User: A flat protein face with an exposed β-strand edge sets an awkward problem: the strand's backbone wants hydrogen-bonding partners, while greasy side chains, an aromatic ring and charges of both signs crowd around it. The target here is (3S)-malyl-CoA thioesterase from Celeribacter halophilus, and the binder is a 63-residue minibinder. How does the binder meet that face?
Target: MPLPAPHISSLIEVRPDWVDYNGHINMAYYAVIMDQGGDEIYPHIGLGETYAKTARHTTYTAEVHICYKRELKLGDRVRVHTRLLDFDAKRMVLFHEIHHENGWIAATAEELLLHIDMSGPCVVPFPPEISVKLSALKDSHSHLPSPAQAGRSISLKNKAA
Starting binder: HSLRISVTIDSPEFRERSFAKNPRETVEIFVKVARAKGQVLDSLLKADGAPQEEIRAILRELS

Predicted starting complex, target first:
């Protein structure tokens, strides 16, 4: 069976404790939404909570760039779309989009993750069974259209200087 | 392990004022996001990579 392309999370609703007195979400809670929805891709790769408990390996985020496109409000309902942009022996790059139920994108995130042996902690290679799944996922996701707004990403460094 | 976050506001419709209005609360929530991952928020930068002095000072206080 082909892996999902992109991965689409379960529905997430903007919670009352995420908003200010005007009913508008604090921008930091977009990161919470992306983590909550984006984490749902991990079982498809063999990463996540069970892997952390059994192998004592996890992922740490080294960098994330968040592009804020449109404001979310209390009670808005969204899904996180996640795709794998790239990986190597020890690292992967995920791209997340927060999709509002009415069809617009509220925010994007490009995330560089490191594979971690928790006993160090230290960066270690992915085991072969995970690398095989990452390769399959990258191939599946490589055919997705470029994001409509590619404004800022970790891979698009500012070189104007 | 250190976590670096950078942000871009790509719409006049979006409320950039979360930083201007409640910068401490915003930074505190980003710190909580990092801690939930077992990490330490090392930096929080605006779109062009230039740190805001107020955000940097708040991060120092919370470290």
């Amino acid at each position: 069976m082909p892996l999902p392309a992109p991965h689409i999370s379960s529905l997430i609703e903007v919670r009352p404790d995420w908003v200010d007195y005007n009913g508008h979400i604090n921008m930091a809670y977009y990161a919470v939404i992306m983590d909550q929805g984006g984490d749902e891709i991990y079982p498809h790769i063999g990463l996540g909570e069970t892997y952390a408990k059994t192998a004592r390996h996890t992922t740490y985020t080294a960098e994330v760039h968040i592009c804020y496109k449109r404001e979310l409000k209390l009670g808005d309902r969204v899904r996180v779309h996640t795709r794998l942009l790239d990986f190597d022996a020890k690292r992967m790059v995920l791209f997340h989009e927060i999709h509002h139920e009415n069809g617009w994108i509220a925010a994007t995130a490009e995330e560089l993750l490191l594979h971690i042996d928790m006993s160090g902690p230290c960066v270690v290679p992915f085991p072969p069974e995970i690398s095989v799944k990452l390769s399959a996922l990258k191939d599946s996701h490589s055919h997705l259209p470029s994001p409509a707004q590619a404004g800022r990403s970790i891979s698009l460094k500012n070189k104007a200087a | 392990h250190s976590l670096r976050i950078s942000v871009t506001i790509d719409s006049p419709e979006f409320r950039e004022r979360s930083f201007a209005k409640n910068p401490r609360e915003t930074v505190e929530i980003f710190v909580k996001v990092a801690r939930a991952k077992g990490q330490v928020l090392d930096s929080l930068l605006k779109a062009d990579g230039a740190p805001q002095e107020e955000i940097r000072a708040i991060l120092r206080e919370l470290s």

Expert: All of this comes from computed structures, the verdicts on binding included; nothing has been measured. In the model, the binder's first strand, around Arg4 to Asp10, lines up beside the target strand running from Ala62 to Tyr68 and trades backbone hydrogen bonds with it. Binder Phe14, in the following loop, lies over target Met27, Tyr30 and Tyr68. The binder's first helix sets Ile29, Phe30 and Val33 against the target helix around Ala28 and Ala31, and its Lys37 pairs with target Asp35 and Glu111. This starting design is the first template.

User: Would Gly38→Leu, in the loop after the first helix, make the binder better?

Expert: Probably not; it looks far worse, so the template stays. Gly38 only grazes target Tyr60, and the leucine has no reliably placed contact at all. A likely reason is size: glycine has no side chain, and this tight spot may have no room for one as bulky as leucine.

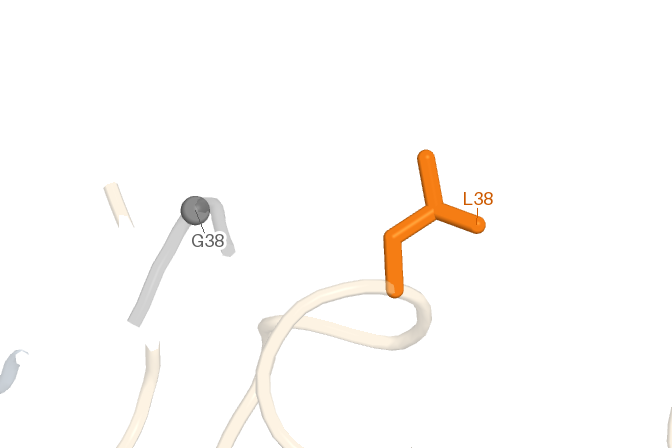
Gly38→Leu laid onto the template's pose, old side chain gray and new one orange, with no target residue (blue in these close-ups) near enough to be drawn. Only one of the repeated predictions is pictured each time, with dashes for its possible hydrogen bonds; only those that persist from model to model count as bonds in the text.

User: Assess whether the Phe30→Leu mutant, changed in the first helix, is likely to gain or lose affinity for the target.

Expert: It is likely to lose affinity, so the template is kept. Phe30 rests on target Ala28 and Ala31; Leu30 keeps Ala28 but gives up Ala31. Nearby, binder Val33 also loses Ala31, and Thr26 loses Met27. Leucine is smaller and lacks the flat ring, which probably leaves the target's helix less well covered.

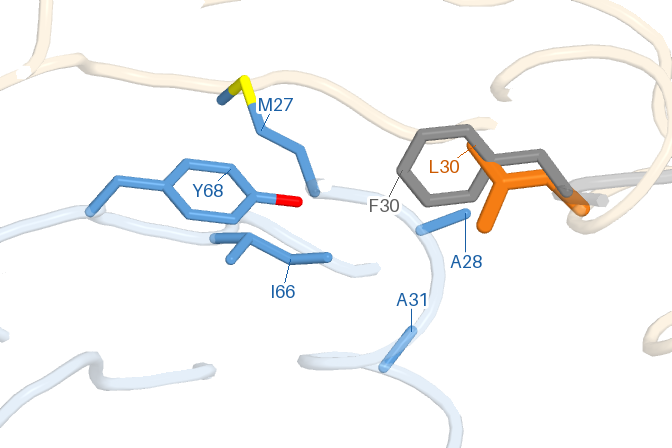
Phe30→Leu beside target Met27, Ala28, Ala31, Ile66 and Tyr68.

User: Quick q: does Gln39→Ser, in the loop after the helix, make the binder bind the target better?

Expert: No, it is predicted to bind worse, and the template stands. Both side chains hydrogen-bond to the backbone of target Thr61, but Gln39 also lies against Tyr60 and Thr61, and Ser39 does not. The shorter side chain probably covers too little. New contacts from binder Leu3 and Lys37 don't appear to make up for it.

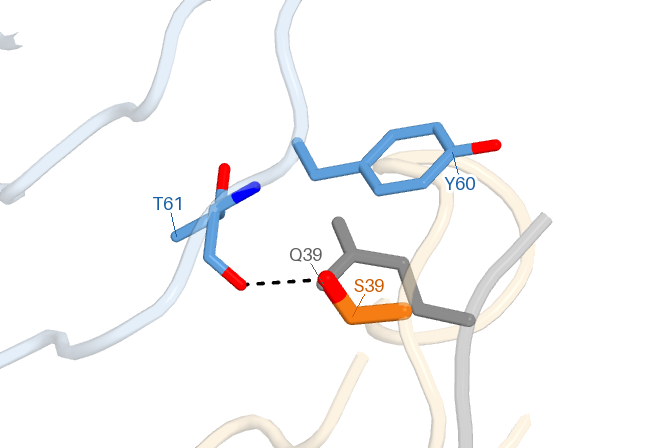
Gln39→Ser beside target Tyr60 and Thr61.

User: I'm worried that Ile9→Trp, Ser11→Met and Lys37→Leu together might wreck binding. Should I be?

Expert: Yes, binding is predicted to worsen by a large margin, and none of the three is carried forward. Trp9 keeps target Tyr68 and adds Met27. Met11 loses the side-chain hydrogen bond to the backbone of Lys69. Leu37 loses the salt bridges to Asp35 and Glu111. An uncharged leucine can't pair with those acids, which may be part of the trouble, but the mutant doesn't show which change does the damage.

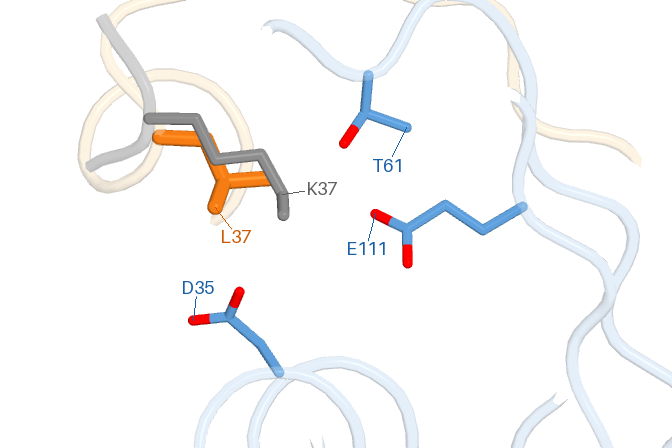
Lys37→Leu beside target Asp35, Thr61 and Glu111.

User: Is the mutant with Thr8→Ser, in the strand, and Glu13→Tyr, in the loop after it, a stronger binder?

Expert: No, it is predicted to bind about as well, and the template doesn't change. Ser8 keeps the hydrogen bond to target His65 and the backbone bonds with Ile66 and Tyr68, but loses its packing against Cys67, plausibly because serine lacks threonine's methyl group. Glu13 has only slight contact with Arg70 and Glu71, while Tyr13 lies firmly on Arg70. A loss and a gain may be cancelling, though the pair can't prove it.

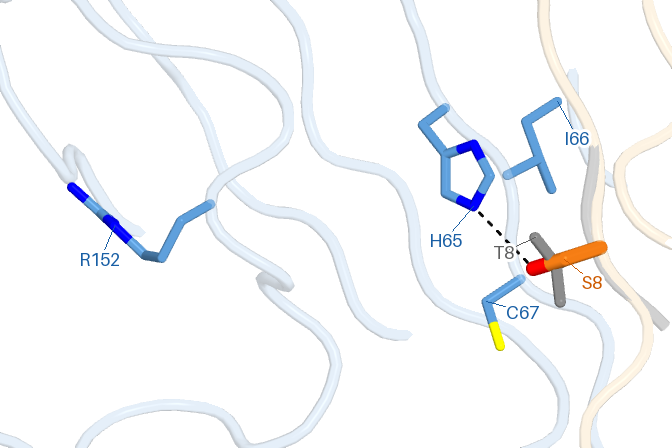
Thr8→Ser beside target His65, Ile66, Cys67 and Arg152.

User: Would Thr8→Val plus Phe19→Trp make the binder better?

Expert: Probably not; it looks unchanged, and the template remains. Val8 can't hydrogen-bond through its side chain, so it packs on target His65 instead of bonding to it. Its backbone partners also move, from Ile66 and Tyr68 to Val64 and Ile66, and neighboring strand residues shift the same way along the target. Trp19 stays on Met27, as Phe19 does. The modelled strand seems able to slide without a clear cost.

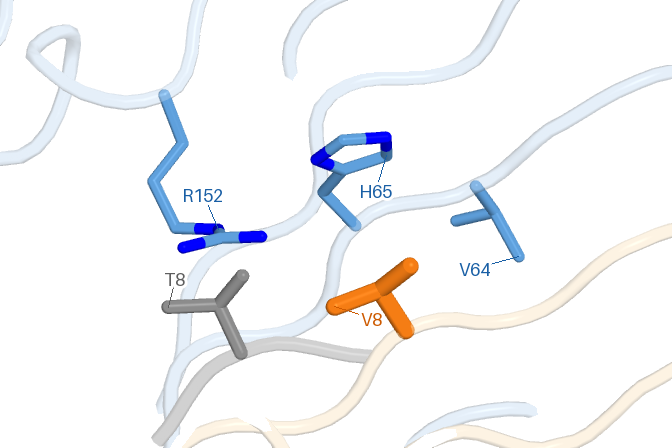
Thr8→Val, with the old binder laid onto the new pose, beside target Val64, His65 and Arg152.

User: Assess whether the Phe30→Met mutant is likely to gain or lose affinity.

Expert: It is likely to lose affinity, and by a lot; the template keeps Phe30. Like leucine, Met30 holds on to target Ala28 and drops Ala31, and binder Val33 and Thr26 lose the same contacts as before. Both replacements lack an aromatic ring, which probably matters here. The contacts don't explain why methionine fares worse than leucine.

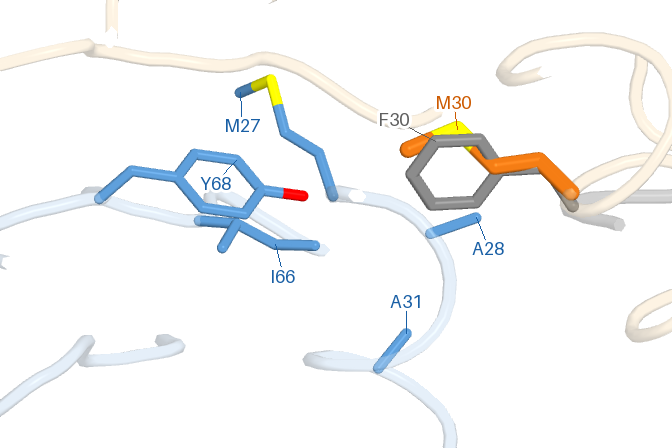
Phe30→Met beside target Met27, Ala28, Ala31, Ile66 and Tyr68.

User: Quick q: do Leu3→Glu, Thr8→His and Gly38→Ala together make the binder bind better?

Expert: No, it is predicted to bind far worse, and the template is retained. None of the three new side chains settles into a dependable position on the target. What goes missing includes Leu3's packing on target Thr61 and Thr8's bonds to His65, Ile66 and Tyr68. Swapping greasy Leu3 for a charged glutamate may contribute, but the blame can't be divided among the three.

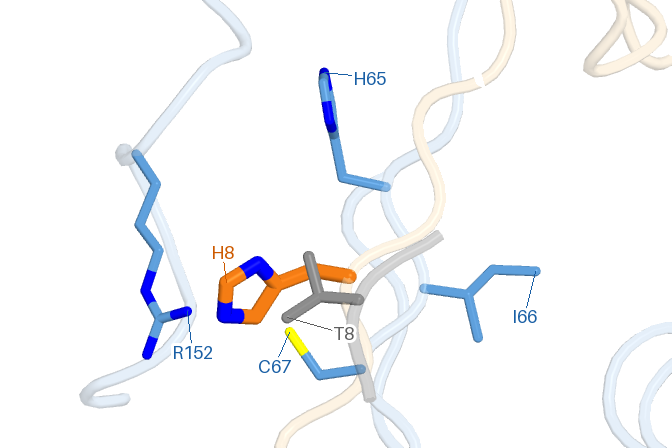
Thr8→His beside target His65, Ile66, Cys67 and Arg152.

User: I'm worried that Val7→Ile and Thr8→Phe in the strand, with Val33→Phe in the helix, might wreck binding. Should I be?

Expert: No, the trio is predicted to enhance it, and all three changes enter the template. Ile7 keeps target Tyr68 and adds Ile66. Phe33 keeps Ala31 and adds Val32 and Asp35. Phe8 keeps its backbone bonds but swaps His65 and Cys67 for Ala150. Lys37 loses its salt bridge with Glu111. Larger greasy side chains at 7 and 33 probably cover more of the target, though no single change can claim the gain.

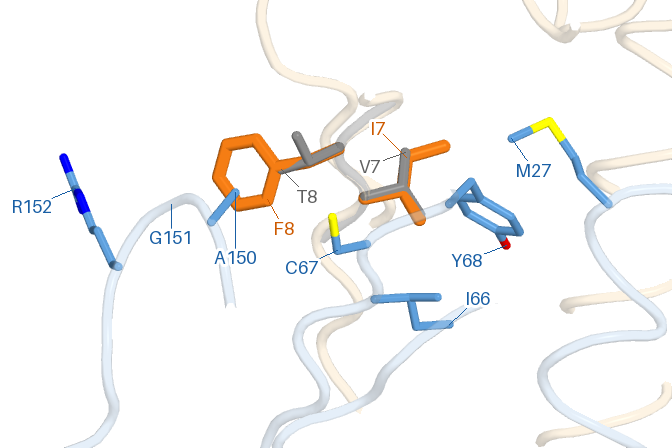
Val7→Ile and Thr8→Phe beside target Met27, Ile66, Cys67, Tyr68, Ala150, Gly151 and Arg152.

User: Is the mutant with Phe8→Thr and Asp10→Glu, made on that new template, a stronger binder?

Expert: Yes, it is predicted to be stronger, and both changes are kept. Thr8 restores the hydrogen bond to target His65 and holds the backbone bonds with Ile66 and Tyr68. Asp10 pairs with Lys69; Glu10 instead packs on Lys69 and forms a salt bridge with Arg152. The longer acidic side chain probably makes that reach possible. The two changes arrive together, so their shares are unknown.

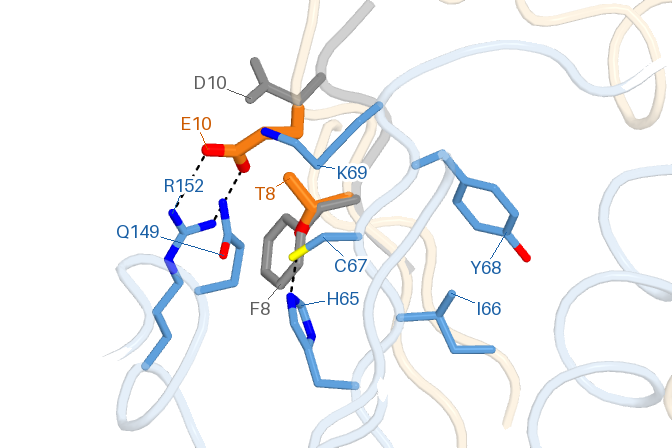
Phe8→Thr and Asp10→Glu beside target His65, Ile66, Cys67, Tyr68, Lys69, Gln149 and Arg152.

User: Would Arg4→Pro and Ser6→Thr in the strand, plus Ala36→Arg in the helix, make the binder better?

Expert: Probably not; it looks far worse, and the template is unchanged. Arg4 makes backbone bonds with target Ala62 and Val64 and a salt bridge with Glu63; Pro4 loses them all and keeps only glancing contact. Thr6 keeps its backbone bonds but packs on His65 rather than hydrogen-bonding to it. Position 36 has no steady target contact either way. Proline has no backbone N–H to offer a neighboring strand, a plausible but unisolated cause.

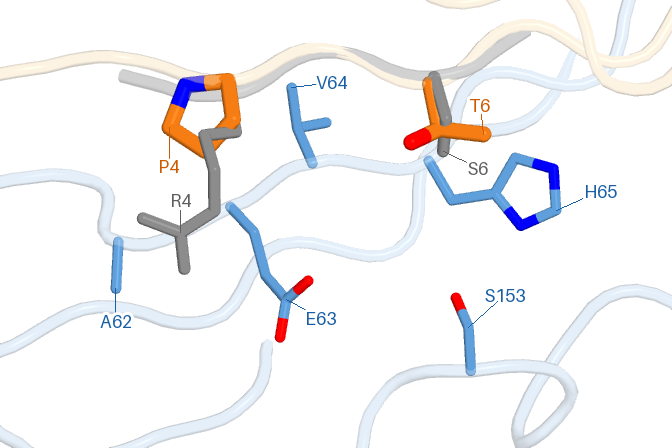
Arg4→Pro and Ser6→Thr beside target Ala62, Glu63, Val64, His65 and Ser153.

User: Assess whether the Pro51→Phe mutant, changed in a loop away from the interface, is likely to gain or lose affinity.

Expert: It is likely to gain affinity, and Phe51 joins the template. Neither proline nor phenylalanine makes steady contact with the target, so the contacts don't explain the gain. An effect on the binder's own fold is possible, but nothing here shows it.

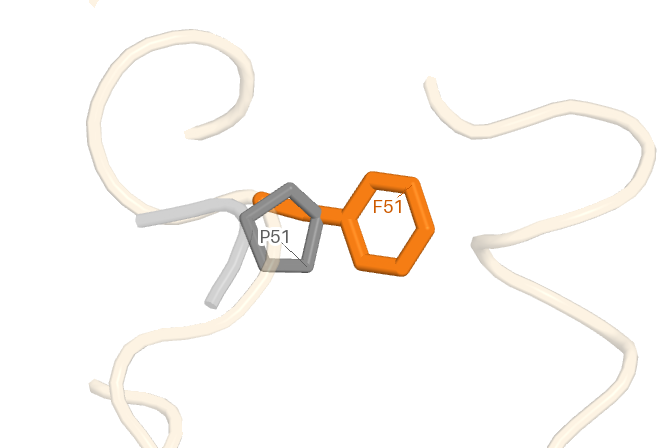
Pro51→Phe, with no target residue close enough to be drawn.

User: Quick q: does Lys21→Val, in the loop before the helix, make the binder bind better?

Expert: No, binding is predicted to stay about the same, and the template keeps Lys21. That lysine only brushes target Tyr21 and Asn22, and Val21 has no steady contact. With so little resting on the side chain, losing it probably costs little.

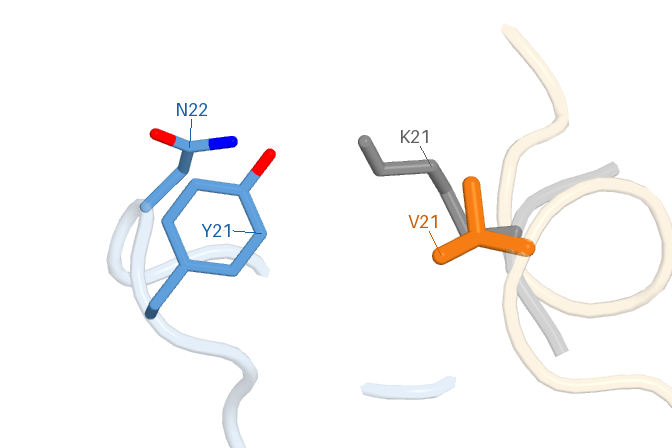
Lys21→Val beside target Tyr21 and Asn22.

User: I'm worried that Arg15→Ile, Gln39→Val and Lys46→Phe together might wreck binding. Should I be?

Expert: Yes, binding is predicted to worsen, so the template holds. Ile15 gains target Met27 and Tyr68, and Phe46 gains Met27. Val39, however, keeps only Tyr60, losing its packing on Thr61 and the hydrogen bond to that residue's backbone, which a valine side chain can't make. Glu10 also loses its salt bridge with Arg152. The loss at 39 fits the decline seen with Ser39, but this trio doesn't isolate it.

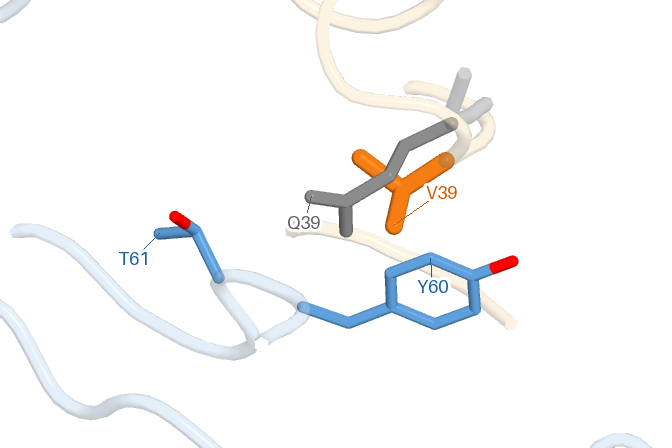
Gln39→Val beside target Tyr60 and Thr61.

User: Is the mutant with Arg4→Pro alone a stronger binder?

Expert: No, it is predicted to be a weaker binder, and Arg4 stays in the template. Here Pro4 still packs on target Ala62 and Glu63 and keeps the backbone bond with Val64, but it loses the one with Ala62 and the salt bridge with Glu63. Proline carries no charge to pair with that glutamate, a likely part of the cost. This change is enough to hurt by itself.

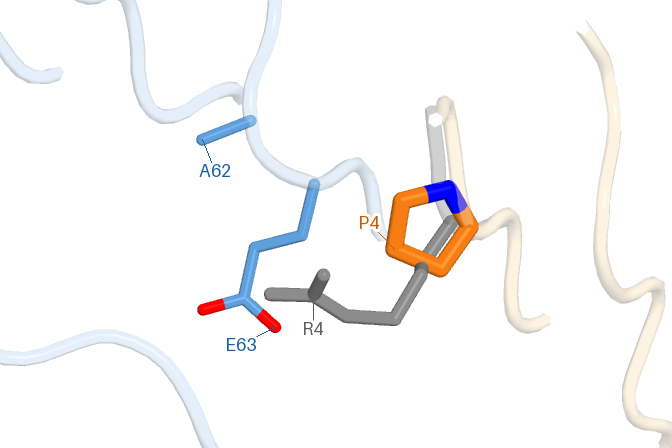
Arg4→Pro beside target Ala62 and Glu63.

User: Would Arg15→Ile, Glu16→Lys and Val40→Gln make the binder better?

Expert: Probably not; it looks worse, and none of the three is adopted. Arg15 has no steady contact, while Ile15 packs on target Arg70 and Glu71. Lys16 loses Glu16's packing on Met27, and position 40 touches nothing steadily before or after. Greasy Ile15 against two charged residues may be a poor match, but the contacts don't settle which change matters.

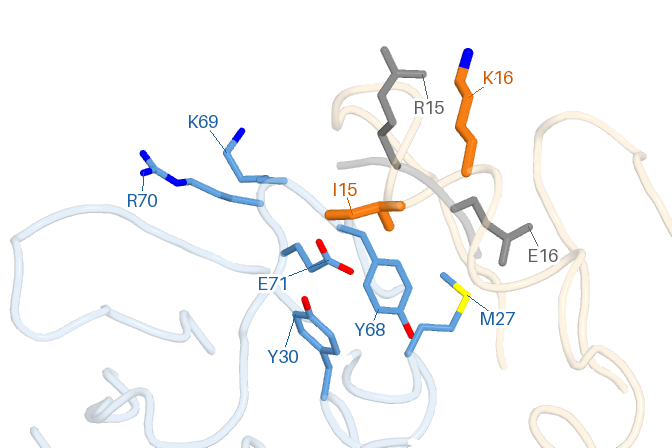
Arg15→Ile and Glu16→Lys beside target Met27, Tyr30, Tyr68, Lys69, Arg70 and Glu71.

User: So which design comes out best, and what does this target want from a binder?

Expert: The best is the template carrying Val7→Ile, Asp10→Glu, Val33→Phe and Pro51→Phe, with Thr8 back in place. It is predicted to bind far better than the start.
Final binder: HSLRISITIESPEFRERSFAKNPRETVEIFVKFARAKGQVLDSLLKADGAFQEEIRAILRELS

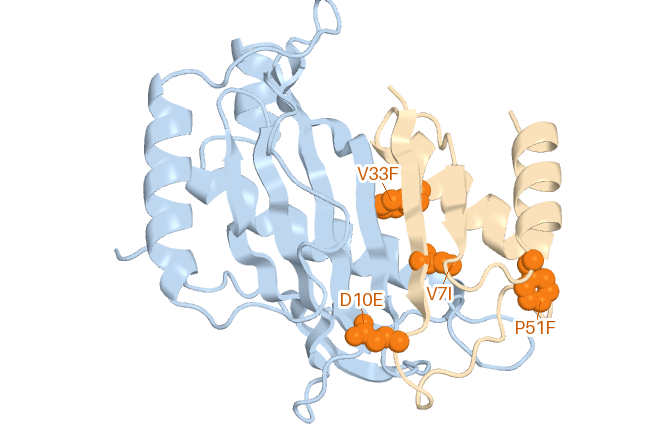
The whole final complex, target pale blue and binder pale orange, with the side chains that differ from the start as orange spheres.

User: And the lessons, position by position?

Expert: The predictions favor a strand that pairs with the target's edge from Ala62 to Tyr68. At position 4, keep arginine, which answers Glu63, and avoid proline. Position 8 is forgiving: threonine serves well, and serine or valine held level in paired changes. At 7, isoleucine looks useful against Ile66 and Tyr68, and at 10, glutamate can reach Arg152, though both came in with other changes.

On the helix, position 30 wants phenylalanine; leucine and methionine both fall short. Phenylalanine at 33 spreads over Ala31, Val32 and Asp35, again as part of a group. Lysine at 37 suits the acid Asp35, and its one replacement, leucine, sat in a mutant that fared badly.

In the loop that follows, keep position 38 as glycine: leucine alone is costly, and alanine appeared only in a failing trio. Position 39 wants glutamine, long enough to cover Tyr60 and Thr61 and polar enough to hydrogen-bond; serine is too short, and valine lacks the bond. Be wary of isoleucine at 15, present in two weaker trios. Finally, Phe51 is a reminder that a change can help in prediction without touching the target, for reasons the contacts leave open.